An arginine on one helix of the target, a plasmid stabilization protein, stands at the edge of a hydrophobic patch, offering a nanobody both a charged tip and a long aliphatic stem.

The target sequence is: MKTTVLPSARADILKQIGYLIDLGLNPVADRFLEAVRMAIDHVSNTPHAGAPRPMKNRRLLGLRTWSIGGFDEIKLYYLVTDDELVILRVLHGRRDIEGILEA

The starting nanobody is: EVQLVESGGGLVQPGGSLTLSCAASGFIDVFYVAAWYRQAPGKKRELVAGIGITGSTKYMDSVKGRFTISRDNAKNSVYLQMNSLRAEDTAVYYCATKDMLLAKGDPWGEDDALWGQGTLVTVSS

The two are predicted to dock like this:
Amino acid sequence: MKTTVLPSARADILKQIGYLIDLGLNPVADRFLEAVRMAIDHVSNTPHAGAPRPMKNRRLLGLRTWSIGGFDEIKLYYLVTDDELVILRVLHGRRDIEGILEA
Amino acid sequence: EVQLVESGGGLVQPGGSLTLSCAASGFIDVFYVAAWYRQAPGKKRELVAGIGITGSTKYMDSVKGRFTISRDNAKNSVYLQMNSLRAEDTAVYYCATKDMLLAKGDPWGEDDALWGQGTLVTVSS
């Protein structure tokens, strides 16, 4: 299955890494990056393992979410279409996900 | 598609220095881990040095203190500075990279890596 990590998701990940590095937590940044890699690999092998996340926007029909291991407040948001898995965002699971994704 | 082109190999005397360069055609973002591997005649290819997004580096024991890996994201390039060269460093050196986010298994492993063509380093008096 082809897996694509959108530029928006890459920016989300980089923002979190930058935050950790700015705090002097480089080993934590390394662990976060590895945890993200492992999460993407897992959903790529098991695309329907993530929890459905219903959204009003029809472009997001079938959206799923998956928690980043060891960083449980941070979630992958992804879609599965035909033979492709697309990672849209990597965000804290705080409220207003609809405001962020409905753009 | 991204292609890697190594350069900087050549013949050098023991104790000498060389700088290997690896230029990428096309965009490689900061999430690509980059590595140098080498293969001497009749031996298995082995990791020499790697560098990741956070600035973390990894070196094989026999090159620590002598070799330095670095990257210049603006030039889409990775470098290996090799000092105090020894005959045992004679090998074809390969640049390798893969997207850290999409890597399967060990990000420092050879699986699913994009490889350059190699550049020969010969250390001989």

That arginine, target Arg10, pairs with binder Asp29 and Asp99 (numbering is sequential along each chain). Binder Phe31 lies against it and the target's Ile13, Leu14 and Leu33, while CDR2 reaches target Asp30 and CDR3 extends to target Arg37 and Asp41. All structures here are predictions, and each effect comes from comparing computed interfaces, not from measurement. Each mutant is built on the best design so far, the parent sequence.

With L101Q, predicted affinity decreases sharply. Leu101 in CDR3 rests on target Arg10 and Ile13, where a polar amide is probably a poor replacement. The mutant cannot be placed reliably, so its own contacts are unknown.

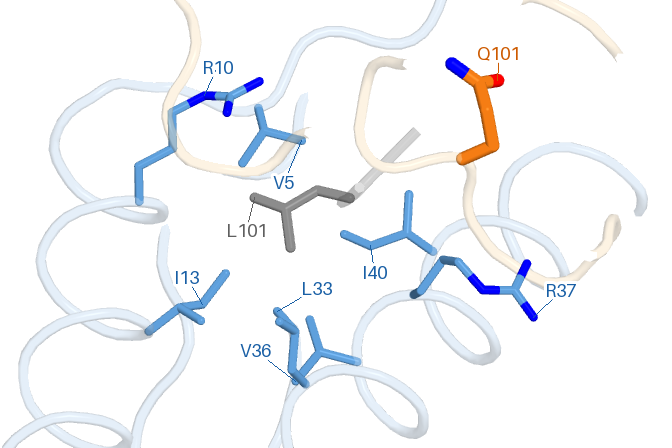
L101Q laid onto the parent's pose near target Arg10 and Ile13, with the old side chain gray, the new one orange and target residues blue. Here and below, any dashes link polar atoms that lie close in one sampled model; the text follows the consensus of the predictions, so the two can differ.

L101T/L102G scores far below the parent sequence. It shortens both CDR3 leucines, the second of which covers target strand residues Thr3 and Val5. Lost hydrophobic surface is a plausible cause, though again no dependable pose emerges.

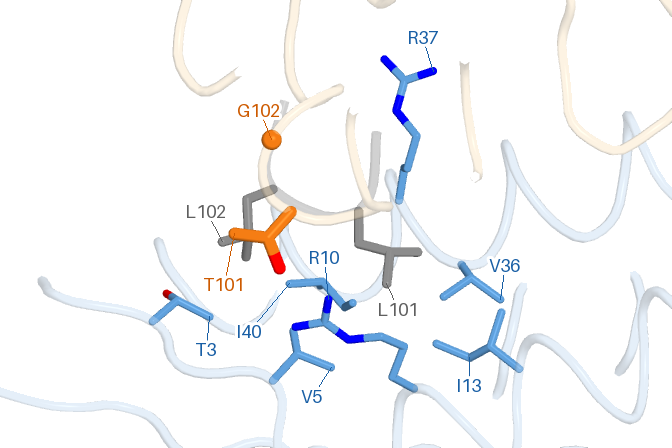
L101T/L102G beside target Thr3, Val5, Arg10 and Ile13.

K104I decreases predicted affinity. The binder's lysine forms a salt bridge with target Asp41, whereas uncharged isoleucine only grazes Asp41 and Arg37. Over in CDR2, Ser56 also loses its hydrogen bond to target Asp30.

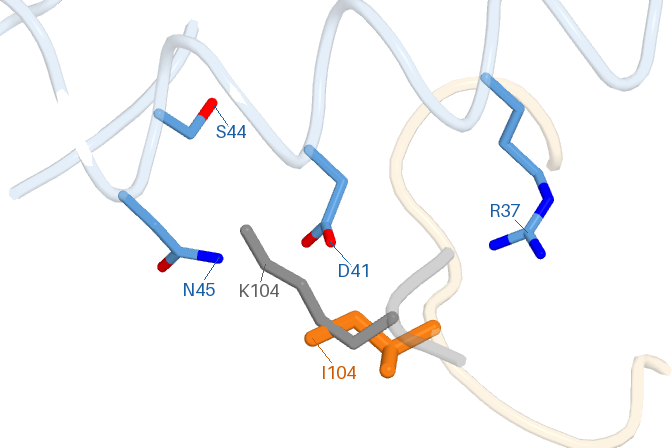
K104I near target Arg37 and Asp41.

M100Y increases predicted affinity and is carried forward. This CDR3 tyrosine keeps methionine's packing against target Leu33 and Arg37, and adds both packing and a hydrogen bond with Glu34. A ring tipped with a hydroxyl seems well suited to this boundary between hydrophobic and charged surface.

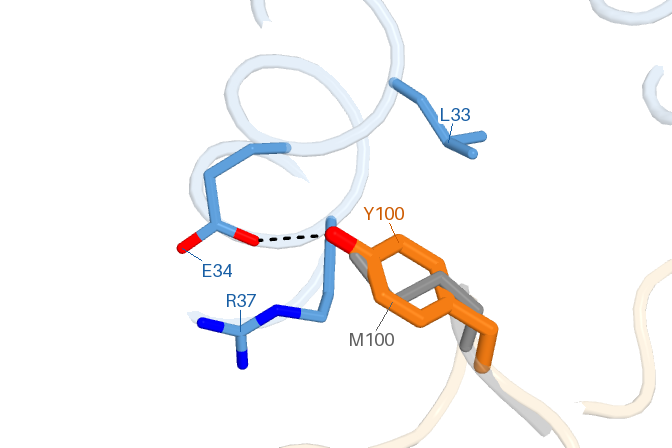
M100Y against target Leu33, Glu34 and Arg37.

The D99G mutant scores below the parent sequence. Glycine gives up the salt bridge to target Arg10 and makes no lasting contact in return; it may also loosen CDR3.

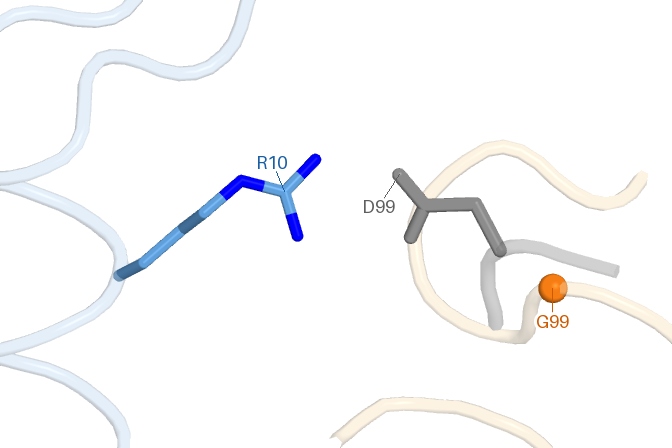
D99G beside target Arg10.

G52L/G109S scores above the parent sequence, and both substitutions are kept. In CDR2, Leu52 reaches target Leu33 where glycine had no stable contact, and binder Thr54 settles against target Ala29 and Leu33. Ser109 in CDR3 stays off the target, so fuller burial of Leu33 is the likelier explanation, although neither change is tested alone.

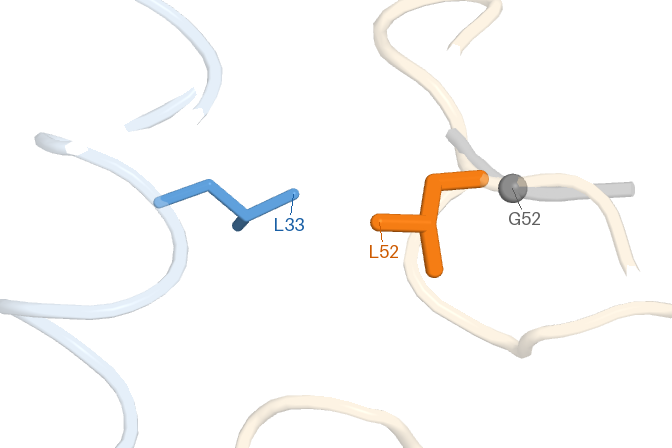
G52L next to target Leu33.

For T54R/S56K, predicted affinity decreases. Binder Thr54 fits against target Ala29, Asp30 and Leu33 and hydrogen-bonds to Asp30. Arginine trades that for a salt bridge to Asp30 and contact with target Ile21, while the new lysine finds no steady partner. Complementary charge apparently does not make up for the close fit.

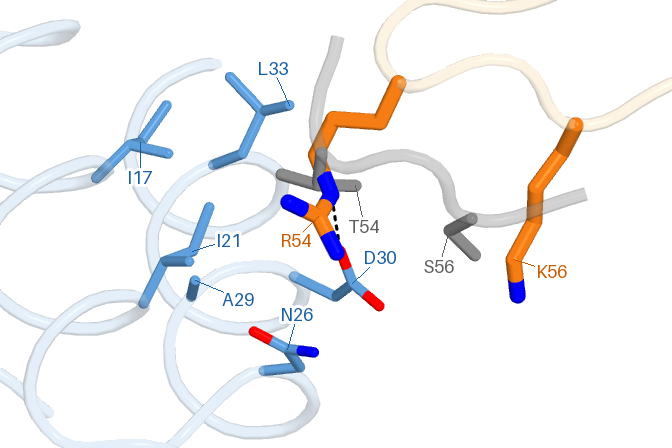
T54R/S56K near target Ile21, Ala29, Asp30 and Leu33.

I53R/Y100S brings a large decrease in predicted affinity. Binder Ser100 merely brushes target Arg37, giving up the tyrosine's contacts with Leu33 and Glu34. In CDR2, Arg53 replaces a loosely engaged isoleucine and puts a charge near target Leu14. Either could contribute.

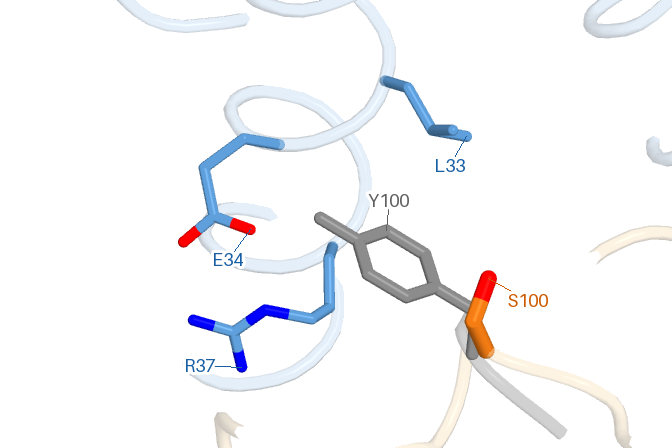
Y100S with target Leu33, Glu34 and Arg37.

F31D scores below the parent sequence. The CDR1 phenylalanine spans target Arg10, Ile13, Leu14, Ile17 and Leu33, but aspartate manages only a glancing contact with Leu14. Even with an arginine nearby, this spot appears to call for a hydrophobic ring.

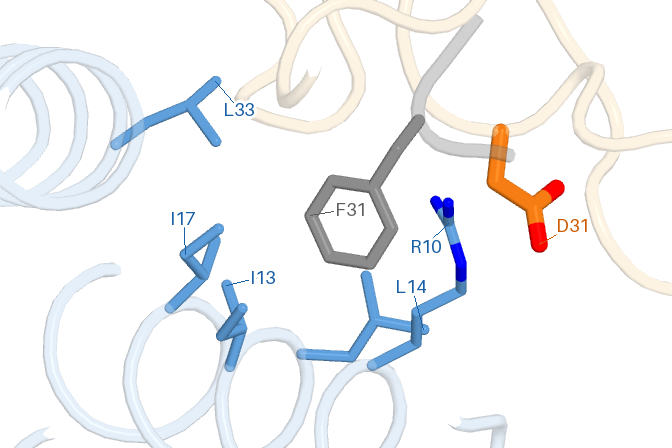
F31D among target Arg10, Ile13, Leu14, Ile17 and Leu33.

With F31T/I53W, predicted affinity decreases. Binder Trp53 covers target Leu14 and Leu33, and binder Thr31 touches Leu14 and hydrogen-bonds to Arg10. However, the phenylalanine's broad coverage is gone, as is the salt bridge from binder Asp29, so an aromatic on the neighboring loop seems not to compensate.

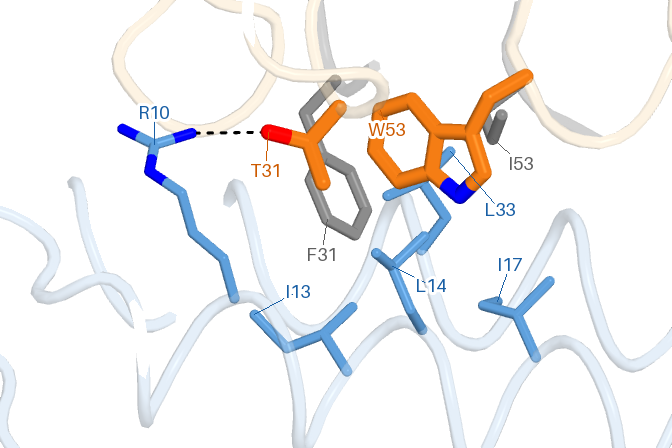
F31T/I53W facing target Arg10, Leu14 and Leu33.

The A103V/E110P mutant scores below the parent sequence. Within CDR3, position 103 keeps its backbone hydrogen bond to target Arg37, and position 110 has no stable contact before or after. Binder Tyr100 loses its packing with target Glu34, but otherwise the contacts explain little.

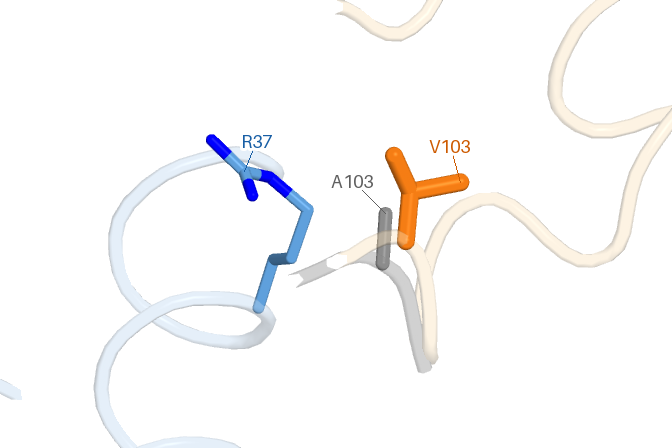
A103V beside target Arg37.

Y100M decreases predicted affinity. Restoring methionine preserves contact with target Leu33 and Arg37 but drops Glu34, mirroring the earlier substitution and supporting the value of the tyrosine.

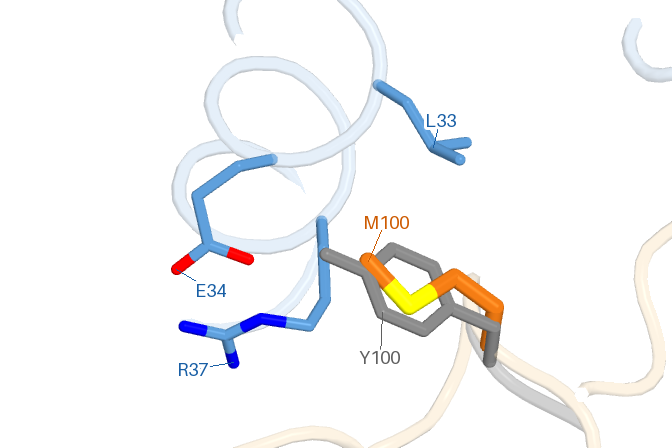
Y100M against target Leu33, Glu34 and Arg37.

S56L/K104P scores far below the parent sequence. Leucine leans on target Asp30, but proline forfeits the salt bridge to target Asp41, and binder Asp29 loses its own to Arg10. Proline may also distort CDR3, though the two substitutions cannot be separated.

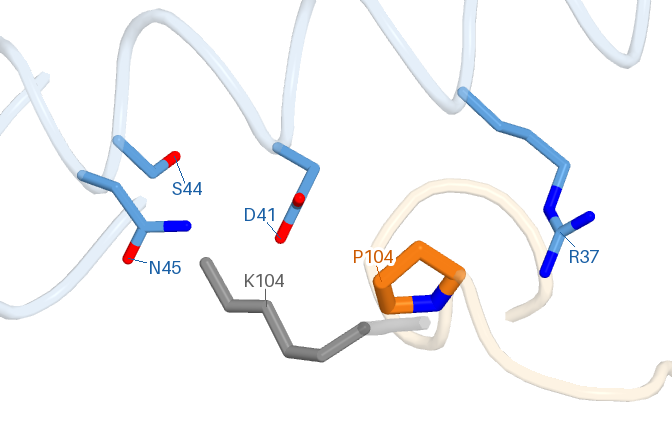
K104P near target Arg37 and Asp41.

With I53V/E110T, predicted affinity increases, and this mutant becomes the parent sequence. Binder Ile53 only skims target Leu14, Ile17 and Leu33, while the smaller valine seats against Leu33. Position 110 still makes no steady contact. A neater CDR2 fit is plausible, but removing the glutamate could help indirectly.

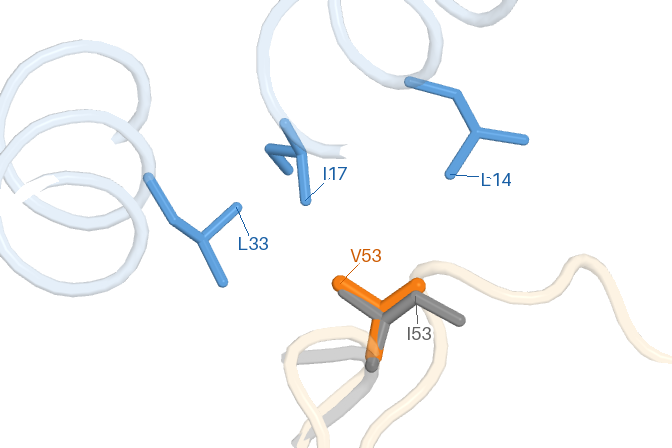
I53V with target Leu14, Ile17 and Leu33.

T54Y sharply decreases predicted affinity. The ring lies against target Leu14, Ile17 and Ile21, abandoning threonine's contacts with Ala29 and Leu33 and its hydrogen bond to Asp30. Binder Phe31 also loses target Ile17. Like arginine, tyrosine is probably too large for this niche.

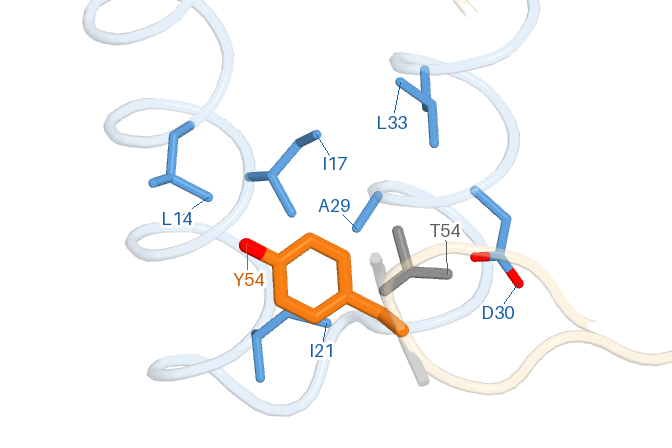
T54Y among target Leu14, Ile17, Ile21 and Asp30.

S56D/G105Y scores far below the parent sequence. Aspartate replaces a hydrogen bond to target Asp30 with a likely repulsion, and the CDR3 tyrosine loses glycine's backbone hydrogen bond to target Arg37. CDR1 rearranges too, with Tyr32 taking over from Phe31 at target Arg10, Ile13 and Leu14.

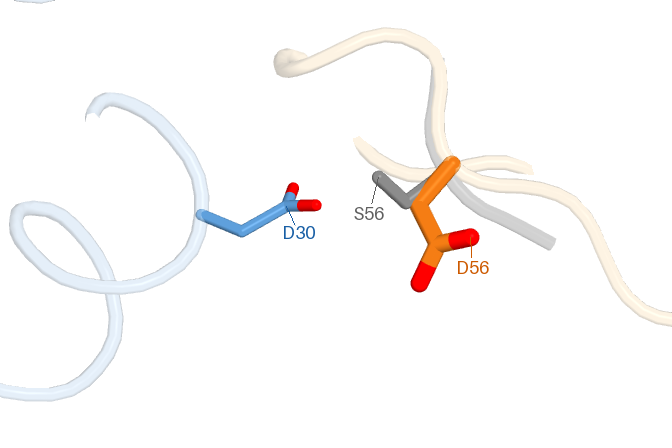
S56D beside target Asp30.

L102E leaves predicted affinity essentially unchanged and is not kept. The glutamate exchanges contact with target Thr3 for Thr4 and Val5, hydrogen-bonds to the Val5 backbone and forms a salt bridge with Arg10. Binder Ser56 and Tyr100 meanwhile lose their hydrogen bonds, so gains and losses may cancel.

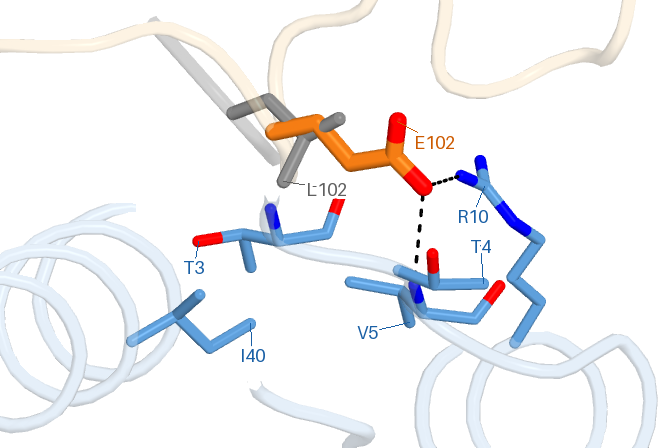
L102E near target Thr3, Thr4, Val5 and Arg10.

For S56R/L101S, predicted affinity decreases steeply. The arginine touches target Asp30 without forming a salt bridge, and binder Ser101 contacts target Val5 instead of Arg10 and Ile13. The nanobody shifts, pulling its Phe31 off much of the hydrophobic patch, which is consistent with Leu101 serving as an anchor.

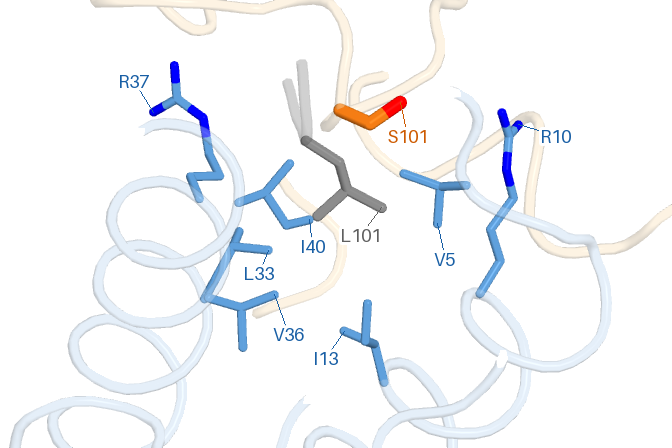
L101S near target Val5, Arg10 and Ile13.

V53I/A103V scores below the parent sequence. Isoleucine meets target Leu14 instead of Leu33, while binder Val103 retains the backbone bond to target Arg37. Binder Phe31, Tyr100 and Pro107 each lose some packing, suggesting that added bulk at one or both positions disturbs the fit.

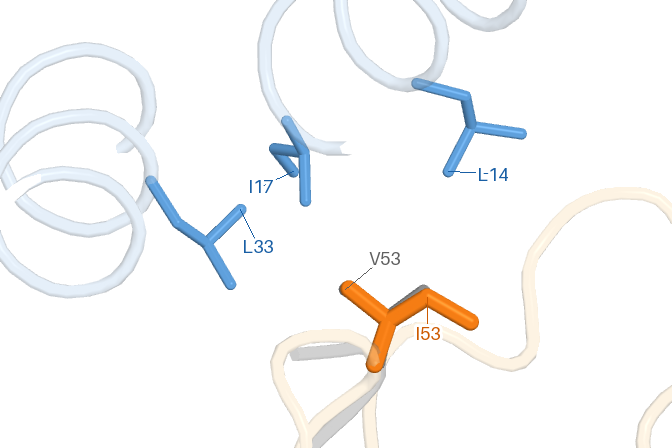
V53I with target Leu14, Ile17 and Leu33.

The best design overall carries G52L/I53V/M100Y/G109S/E110T. It scores far above the starting nanobody, and its interface is predicted with confidence.

Its sequence is: EVQLVESGGGLVQPGGSLTLSCAASGFIDVFYVAAWYRQAPGKKRELVAGILVTGSTKYMDSVKGRFTISRDNAKNSVYLQMNSLRAEDTAVYYCATKDYLLAKGDPWSTDDALWGQGTLVTVSS

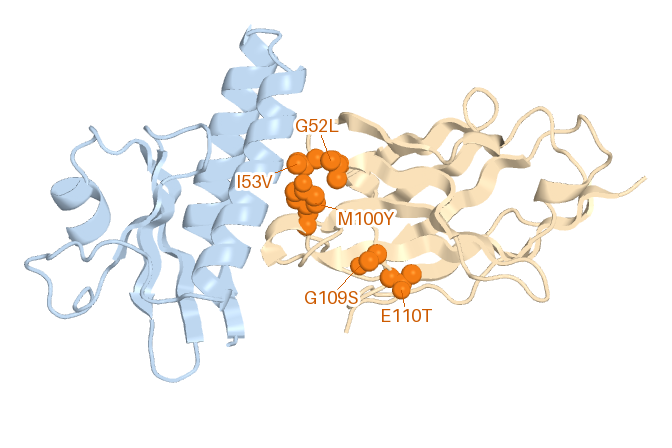
The final complex, with the target pale blue, the binder pale orange and side chains that differ from the start as orange spheres.

For this target, the predictions favor a hydrophobic core with polar contacts around it. Binder Phe31 and Leu101 supply large nonpolar side chains over target Arg10 and Ile13, while binder Leu52 and the compact Val53 close around target Leu33. At the rim, the preferred binder has acidic residues at 29 and 99 for target Arg10, small hydroxyl side chains at 54 and 56 for target Asp30, and tyrosine at 100 for target Glu34. Its Ala103 and Gly105 hold target Arg37 through backbone hydrogen bonds. Lysine is favored at 104, although its bridge to target Asp41 is not seen in the final model, and position 102 accepts leucine or glutamate.

The predictions argue against polar replacements at binder positions 31 and 101 and against bulk at 54. Less certainly, because these come from paired substitutions, they also disfavor large residues at 53 and a negative charge facing target Asp30.